# A Helical Minibinder Against a Rhodococcus AMIN-like Protein

The target, an AMIN-like domain-containing protein from Rhodococcus: MINHRIGPFAAFAACTLALMLTGCSESNSASSVAATSPASAATTGSALESESAPIPTDASPKSSAASESAKLTVTDVRVGGHEGFDRVVYELGGKGTPGWRVAYVDQAVQDGSGKTIPVSGNGILQVQIDGSAYPFDSDVEGYSGPNPVPGVPGGTVTEVNGALVFEGVTQSFIGVSAPGRPFTVSTLSDPTRVVVDVAK

The starting binder, 76 residues long: DDLSDAEAERLLRRYLSDFDRRRLRRIQRLRRSGAASRAAVEREIEKFAYQFNQENPDILSYEEAFHVLARLVFNA

This is the structural model for those sequences.
Amino acid sequence: MINHRIGPFAAFAACTLALMLTGCSESNSASSVAATSPASAATTGSALESESAPIPTDASPKSSAASESAKLTVTDVRVGGHEGFDRVVYELGGKGTPGWRVAYVDQAVQDGSGKTIPVSGNGILQVQIDGSAYPFDSDVEGYSGPNPVPGVPGGTVTEVNGALVFEGVTQSFIGVSAPGRPFTVSTLSDPTRVVVDVAK
Amino acid sequence: DDLSDAEAERLLRRYLSDFDRRRLRRIQRLRRSGAASRAAVEREIEKFAYQFNQENPDILSYEEAFHVLARLVFNA
């Protein structure tokens, strides 16, 4: 018996941000400047993707607590290059707000099985997402795309390896081209995401 | 083509780590003790089969891993 992919392919939930074209502010008094120009609108339309985040400066371990009763499953893993850093996005489905613990480790060891995972690069960030649930408990289909997820060619993120749940925690490893690169971690909503930016 | 129960068990055992083997024995003890409901034991098997399939996607399907583990726990 060969397993088959029964779940529907999650078409990107394209959150089409409808720009409100109310011109009330355009008729303001002293500044009849067209400063709300296309650049503003374009930035708004791409704010979720092109958000100009500060370049990370700190490589120390970082953490945040999950909301009580969170039941979240990673549904997508994306990697993209930005000016000054590469960005890894863990998209989550389910309920609540994720927690996270992110720190450099000397070796990638898979929780549960204890197997050593080869990760490309010269540094390894371990990402642990708290408030995680197995797909059969969160009622969302888990990530089924490529593993490892390819990094940015010529960038600082070499790959993202894994997004496996064990005992309420999703474990992932980010390969980094050089050791000790600064990074930041943040949570976004709608959809719920854990975002890791790694300095170039 | 479908794997026989014996073939599926051989594959599962080949890919279990030492930690996985201890986990299997722990679940077997949990079942034998009678301290946990059948549903609770099955939940442990679900979690184990899920992890096995995620780490070894080309070896056994989730359903195959669950079936083997359930046999090893309930028929042991």
């Amino acid at each position: 018996m060969i397993n088959h992919r029964i779940g529907p392919f999650a078409a990107f939930a394209a959150c089409t941000l409808a720009l409100m074209l109310t011109g009330c502010s355009e008729s303001n008094s002293a500044s009849s400047v067209a400063a709300t120009s296309p650049a503003s609108a374009a930035t708004t339309g791409s704010a979720l993707e092109s958000e100009s985040a500060p370049i990370p400066t700190d490589a120390s371990p970082k953490s945040s607590a999950a909301s009580e009763s969170a039941k979240l499953t990673v549904t997508d893993v994306r990697v993209g290059g930005h000016e000054g850093f590469d960005r890894v996005v863990y998209e989550l489905g389910g309920k609540g707000t994720p927690g996270w613990r992110v720190a450099y480790v000397d070796q990638a060891v898979q929780d549960g099985s204890g197997k050593t995972i080869p990760v490309s690069g010269n540094g390894i960030l371990q990402v642990q997402i708290d408030g995680s649930a197995y797909p059969f408990d969160s009622d969302v289909e888990g990530y089924s795309g490529p593993n490892p997820v390819p990094g940015v060619p010529g960038g600082t993120v070499t790959e993202v390896n894994g997004a496996l749940v064990f005992e309420g925690v999703t474990q992932s490893f980010i390969g980094v081209s050089a050791p000790g690169r600064p990074f930041t971690v943040s949570t976004l909503s709608d959809p719920t995401r854990v975002v890791v930016d790694v300095a170039k | 083509d479908d794997l026989s129960d014996a073939e599926a068990e051989r594959l599962l055992r080949r890919y279990l780590s030492d930690f996985d083997r201890r986990r299997l024995r722990r679940i077997q003890r949990l079942r034998r003790s009678g301290a946990a409901s059948r549903a609770a034991v099955e939940r442990e098997i679900e979690k184990f089969a899920y992890q096995f399939n995620q780490e070894n996607p080309d070896i056994l399907s989730y359903e195959e891993a669950f079936h083997v583990l359930a046999r090893l726990v309930f028929n042991a």

The site on the target comprised a loop from Gln110 to Lys115, a patch formed by Tyr134, Pro135, Phe136 and Asp137, and a strand from Leu164 to Phe166, followed by Glu167. The binder's second helix and the residues just before it met the loop, while its third helix reached all three regions. Below, all mutations are in the binder, and residues numbered above 100 belong to the target, as do any others so labelled. Every structure and binding effect described here came from computation rather than measurement.

## 1. E46I and K47V

In the third helix, Glu46 rested against Phe136, and Lys47 against Tyr134 and Phe136. With both replaced by branched hydrophobic residues, the variant was predicted to bind worse than the starting design. Ile46 and Val47 touched the same rings, but the binder shifted, and Tyr15 and Ser17 lost their hydrogen bonds to the target loop, a plausible source of the decline.

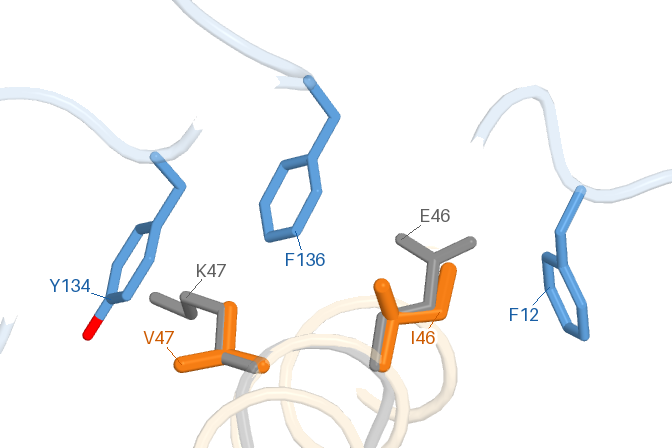
E46I and K47V near target Phe12, Tyr134 and Phe136, with the old binder laid onto the new pose, old side chains gray, new ones orange and target residues blue. Here and below, any dashes link polar atoms that lie close in one sampled model; the text goes by what most predictions agree on, which may be fewer bonds.

## 2. Y15K, R43H and S61F

Tyr15 made a backbone hydrogen bond to Lys115, Arg43 formed a salt bridge with Asp137, and Ser61 had no stable contact. This combination ranked far lower than the start. No reliable binding pose emerged, leaving no contacts from which to identify the cause.

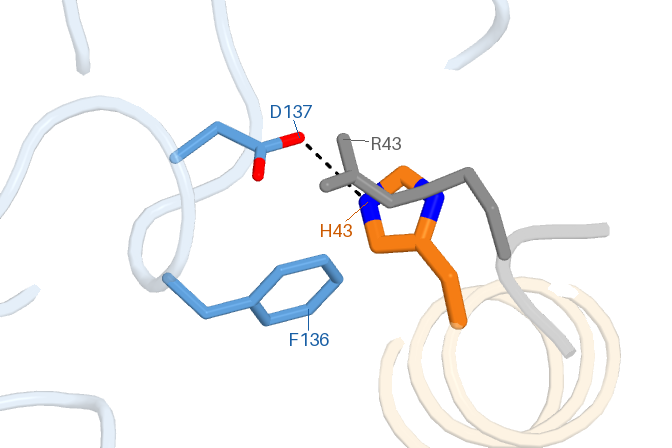
R43H beside target Phe136 and Asp137.

## 3. D20E, E46M and Y62F

Asp20 lay against Ser113 and Glu46 against Phe136, while Tyr62 made no lasting contact. The variant outperformed the start in silico and became the best design so far. Glu20 and Met46 kept the same partners, Phe62 stayed clear, and Gln51 additionally touched Gly112. Flexible, nonpolar methionine may suit the Phe136 ring better than a carboxylate, although no mutation was tested alone.

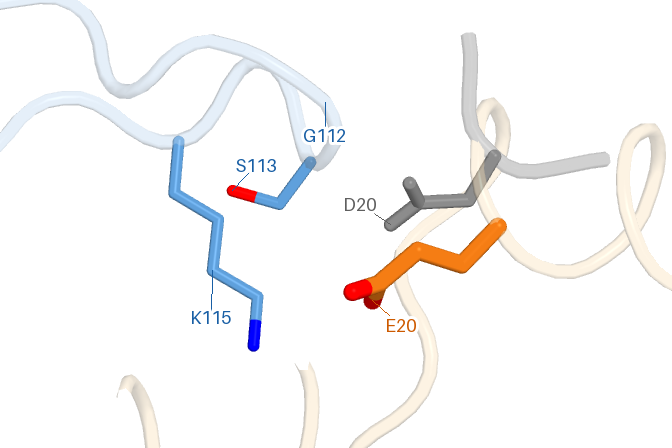
D20E beside target Gly112, Ser113 and Lys115.

## 4. Y15H and Q51N

Tyr15 had its backbone bond to Lys115, and Gln51, in the third helix, bonded to the Asp111 backbone and touched Gly112. Mutating them was predicted to boost binding, and both changes were carried forward.

His15 only grazed Lys115. Asn51, shorter by one methylene, switched partners to hydrogen-bond with Tyr134 and the Val165 backbone. In the adjusted pose, Tyr50 also touched Val165 and Gln54 bonded to its backbone. The compact amide probably helped seat the helix against the strand.

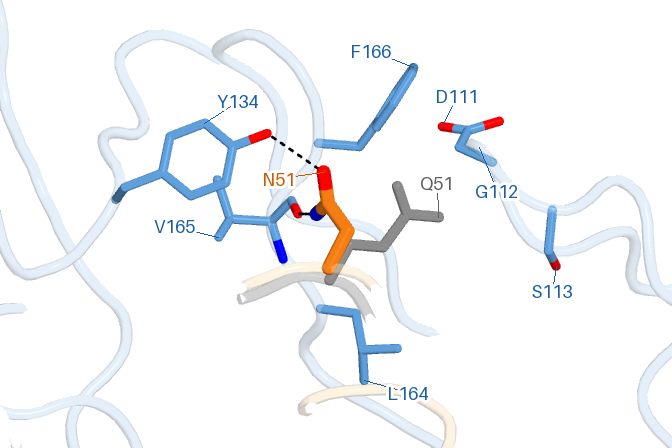
Q51N among target Asp111, Gly112, Tyr134 and Val165.

## 5. L3V, R23K and Q54D

Leu3 had no regular partner, Arg23 brushed Tyr134 and Phe166, and Gln54 touched Leu164 while bonding to the Val165 backbone. The triple mutant underperformed the best design so far by a wide margin in silico. Asp54 still met Leu164 but lost the hydrogen bond, as did Glu55 with Ser113. Aspartate is shorter than glutamine and has no side-chain donor, so it may have been a poor match for the strand.

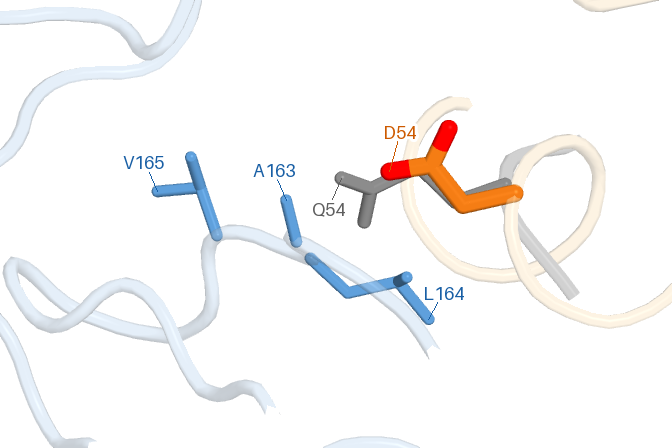
Q54D beside target Ala163, Leu164 and Val165.

## 6. D1I, E20L and Y50F

Asp1 was free of steady contacts, Glu20 touched Ser113, and Tyr50 nestled against Tyr134, Pro135, Phe136 and Val165. These mutations were predicted to diminish binding sharply. Ile1 reached target Ile2, and Phe50 traded Val165 for target Phe9. Meanwhile, Ser17, Phe19 and Leu20 all lost Ser113, suggesting that the new hydrophobic contacts could not repay a looser hold on the polar loop.

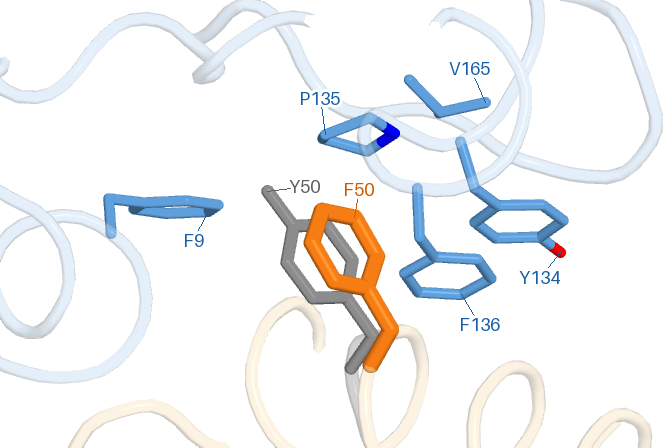
Y50F among target Phe9, Tyr134, Pro135, Phe136 and Val165.

## 7. D1Y, E20D and Y50M

The same positions changed again: the unengaged Asp1, Glu20 beside Ser113, and Tyr50 between patch and strand. The result ranked far below the best design so far. Asp20 retained Ser113, but Met50 missed Val165, and Gln54 lost its bond there. A slender chain may have been unable to fill the space that a ring occupied.

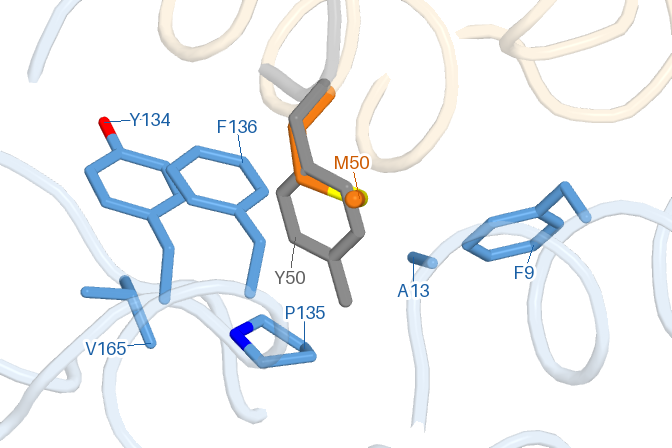
Y50M among target Tyr134, Pro135, Phe136 and Val165.

## 8. F19Q, R43H and E64Q

Phe19, in the second helix, lay on Ser113 and Gly114, Arg43 paired with Asp137, and Glu64 made no steady contact. The variant was predicted to bind better and became the best design so far.

Gln19 hydrogen-bonded to the backbones of Gly112 and Gly114. His43 replaced the salt bridge with a hydrogen bond to Asp137 and also leaned on Phe136, as suits a ring that is both polar and aromatic. Arg23 settled against Phe166. The credit could not be apportioned, but R43H had evidently not been enough to spoil trial 2 regardless of context.

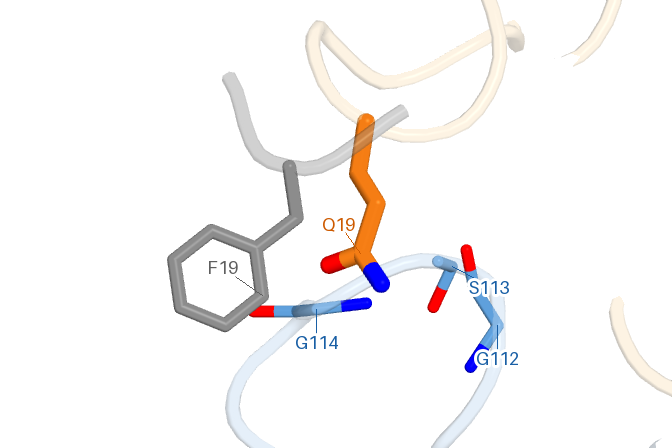
F19Q beside target Gly112, Ser113 and Gly114.

## 9. H43N, Y50I and F66S

His43 engaged Phe136 and Asp137, Tyr50 spanned patch and strand, and Phe66 skimmed target Gly7. Replacing all three rings was predicted to diminish binding greatly. The binder could not be placed with confidence, so contacts offered no explanation, although the loss of a ring at position 50 echoed trial 7.

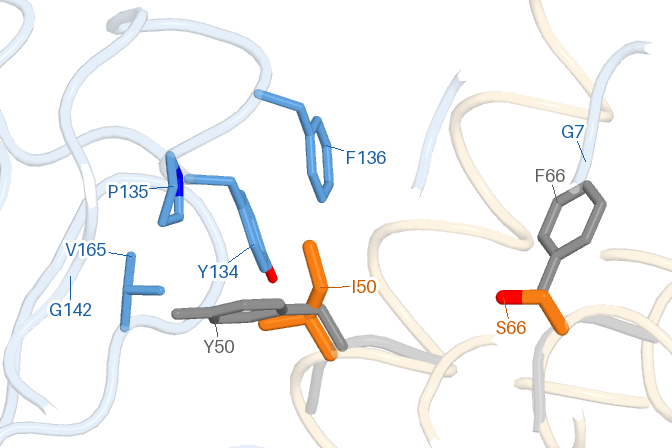
Y50I and F66S laid onto the earlier design's pose, near target Gly7, Tyr134, Pro135, Phe136 and Val165.

## 10. H15R, N51Q and N75F

In the best design so far, His15 made a backbone bond to Lys115, Asn51 linked Tyr134 with Val165, and Asn75 lightly touched target Met1 and Ile2. The mutant ranked much lower. Gln51 turned back toward Asp111 and Gly112, and Gln54 lost its Val165 bond, suggesting that the longer amide unseated the helix. Arg15 hardly met Lys115, which gained a salt bridge with Glu20 but also a like-charged neighbour in Arg14.

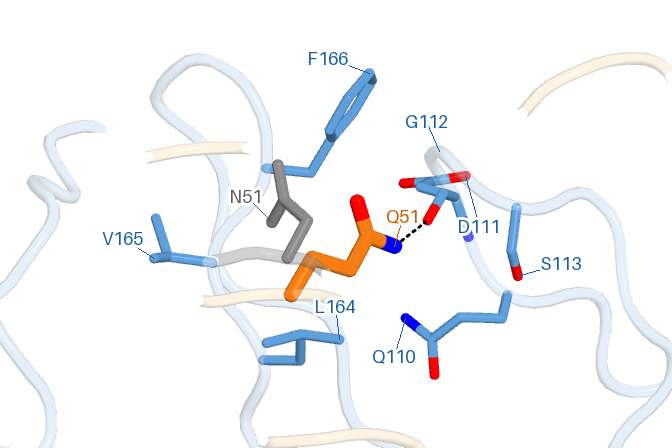
N51Q among target Asp111, Gly112, Leu164 and Val165.

## 11. Q19F and E63A

Gln19 bonded to the loop's glycine backbones, and Glu63 grazed target Phe12. These mutations left predicted binding essentially unchanged and were not retained. Phe19 touched only Ser113, while Phe62 gained Phe136. Either that gain compensated, or Gln19's hydrogen bonds contributed less than their appearance suggested.

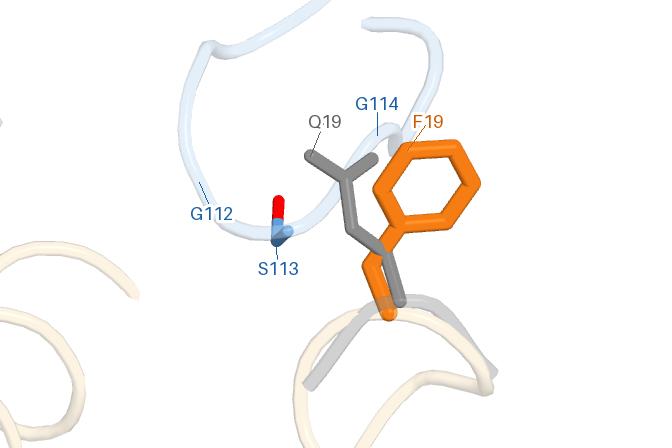
Q19F beside target Gly112, Ser113 and Gly114.

## 12. E20D, R23H and N51Q

Glu20 touched Ser113, Arg23 lay on Phe166, and Asn51 bonded to Tyr134 and Val165. In silico, the variant underperformed badly. Asp20 kept its partner, but His23 scarcely reached Phe166, Gln51 merely touched Gly112, and Tyr50 lost Val165. As in trial 10, lengthening residue 51 accompanied a retreat from the strand, making it a likely contributor.

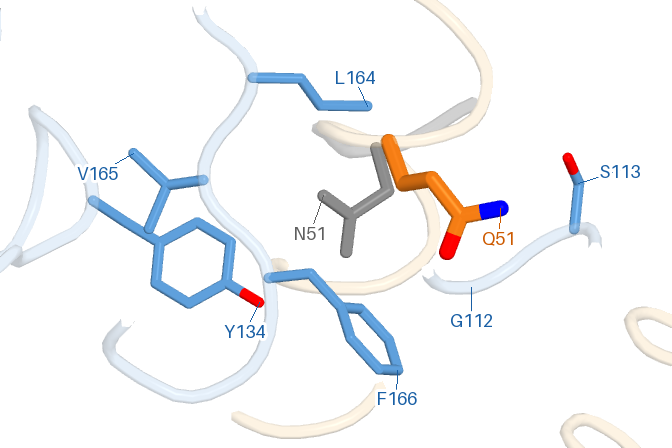
N51Q among target Gly112, Tyr134, Val165 and Phe166.

## 13. S17D and K47N

Ser17, just before the second helix, hydrogen-bonded to the Ser113 backbone. Lys47 lay along Tyr134 and Phe136 and by now formed a salt bridge with Glu167. The double mutant was predicted to bind far worse. Asp17 abandoned Ser113 for Lys115, Asn47 kept the rings but not the salt bridge, and His15 and Gln54 lost their hydrogen bonds. Removing either the serine hydroxyl or the long, charged lysine could have loosened the interface.

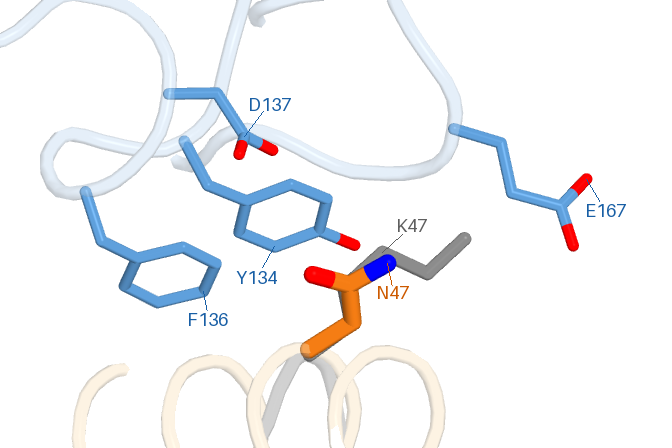
K47N among target Tyr134, Phe136, Asp137 and Glu167.

## 14. Q19F and N51M

Gln19 bonded to Gly112 and Gly114, and Asn51 to Tyr134 and Val165. This pair of mutations ranked far lower than the best design so far. Met51 touched only Phe166, Tyr50 lost Val165, and the Lys47 salt bridge disappeared. Because Q19F had been tolerated in trial 11, the likelier cause was methionine's inability to reproduce asparagine's hydrogen bonds.

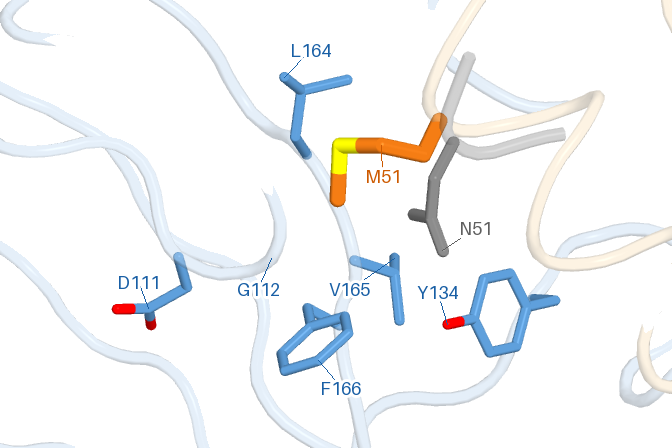
N51M among target Tyr134, Leu164, Val165 and Phe166.

## 15. E55V, R71M and F74L

Glu55 touched Gln110 and bonded to Ser113. In the fourth helix, Arg71 met target Ile2, while Phe74 had no steady partner. The variant ranked about level, so the best design so far stood. Val55 lay against Gln110 and Lys115, Met71 left the target, and His15 lost its backbone bond. The lost interactions were apparently dispensable, or offset by the valine's fit.

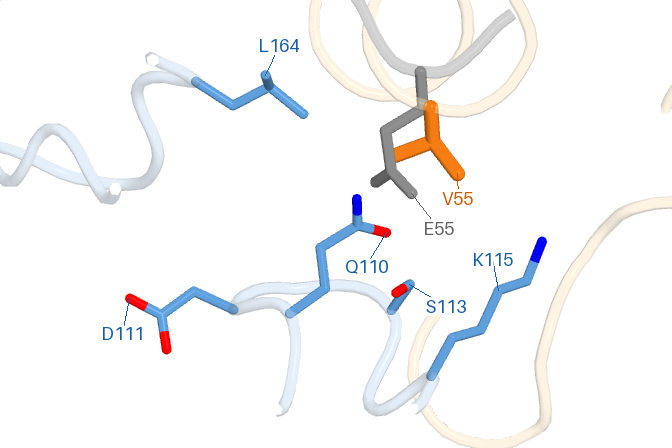
E55V beside target Gln110, Ser113 and Lys115.

## 16. E20Q, F66Y and R71D

Glu20 rested on Ser113, Phe66 brushed target Gly7, and Arg71 touched target Ile2. Predicted binding scarcely changed, and the mutations were set aside. Gln20 preserved the Ser113 contact, implying that a negative charge was unnecessary there. Neither Tyr66 nor Asp71 engaged the target, again suggesting that its N-terminal segment contributed little.

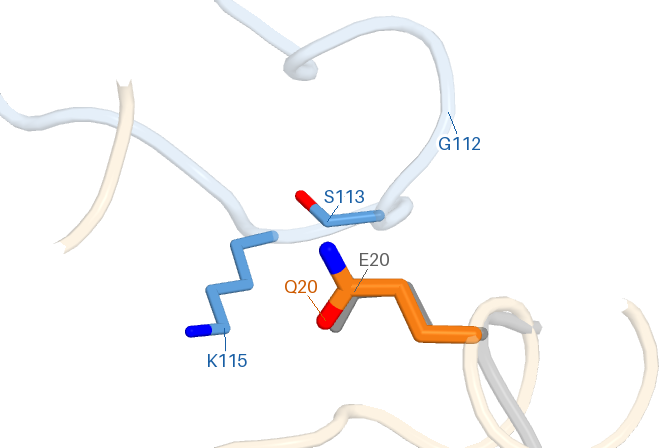
E20Q beside target Gly112, Ser113 and Lys115.

## 17. E42L and Y50F

Glu42 had no consistent contact, whereas Tyr50 touched Tyr134, Pro135, Phe136 and Val165. The variant performed about equally in silico and was not adopted. Phe50 kept all those partners and added target Phe12, while Phe62 reached Phe136. The ring thus seemed to matter more than its hydroxyl, and the decline in trial 6 probably depended on the accompanying mutations or the earlier background.

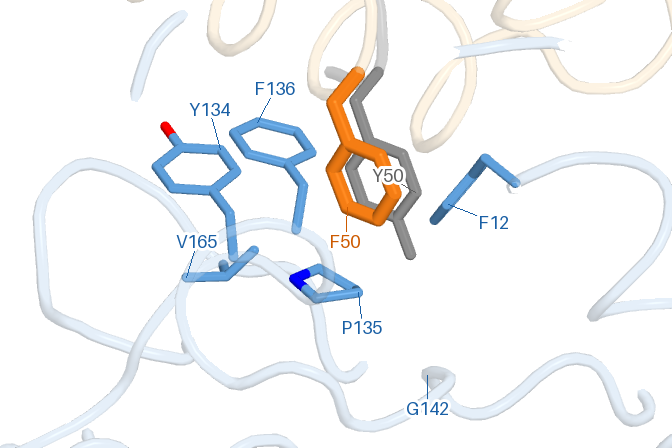
Y50F among target Phe12, Tyr134, Pro135, Phe136 and Val165.

## 18. M46L, Y50M and F74V

Met46 lay on Phe136, Tyr50 joined patch to strand, and Phe74 made no stable contact. The mutant was predicted to bind much worse. Leu46 retained Phe136, but Met50 lost Pro135 and Val165, and both the Lys47 salt bridge and the Gln54 hydrogen bond vanished. The resemblance to trial 7 pointed again to the missing aromatic ring.

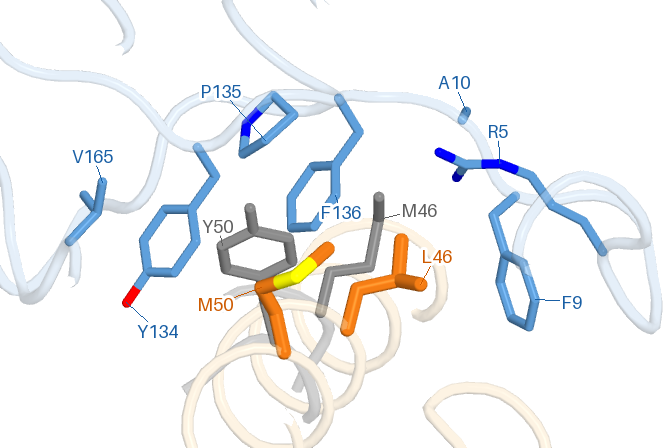
Y50M and M46L near target Tyr134, Pro135, Phe136 and Val165.

## What the target favors

The best design overall came from trial 8 and carried Y15H, F19Q, D20E, R43H, E46M, Q51N, Y62F and E64Q. It ranked far higher than the start, with a confidently predicted interface.

Its sequence: DDLSDAEAERLLRRHLSDQERRRLRRIQRLRRSGAASRAAVEHEIMKFAYNFNQENPDILSFEQAFHVLARLVFNA

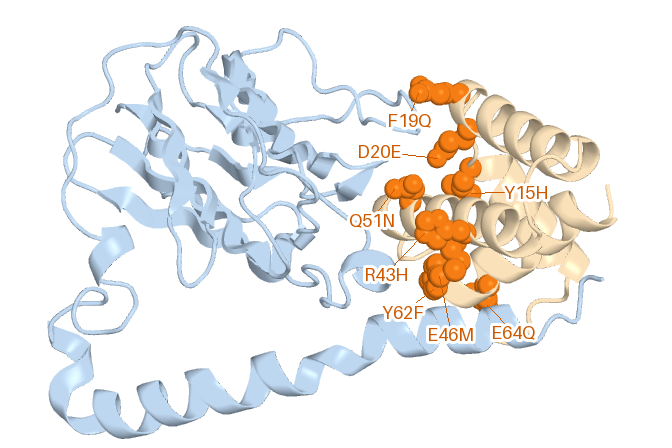
The final complex, with the target pale blue, the binder pale orange and side chains that differ from the start as orange spheres.

The predictions favor a third helix that links the target's Tyr134–Phe136 patch to the strand at Val165. This calls for an aromatic ring at binder position 50, tyrosine or phenylalanine, and a short amide at 51 that bonds to Tyr134 and Val165. Around that core, they favor Gln54 on the strand backbone, Lys47 reaching past the rings to Glu167, Met46 on Phe136 and His43 at Asp137. At the target loop, they favor Ser17 and a polar residue at 20, glutamate or glutamine, against Ser113. Binder positions 19, 55, 66 and 71 appeared more permissive.

Changes to avoid include nonaromatic residues at 50, longer side chains at 51, shorter ones at 47 or 54, and aspartate at 17, although each was tried only alongside other mutations. Most generally, the predictions disfavor changes that pull the binder away from Val165 or Ser113, even when they add hydrophobic contact elsewhere.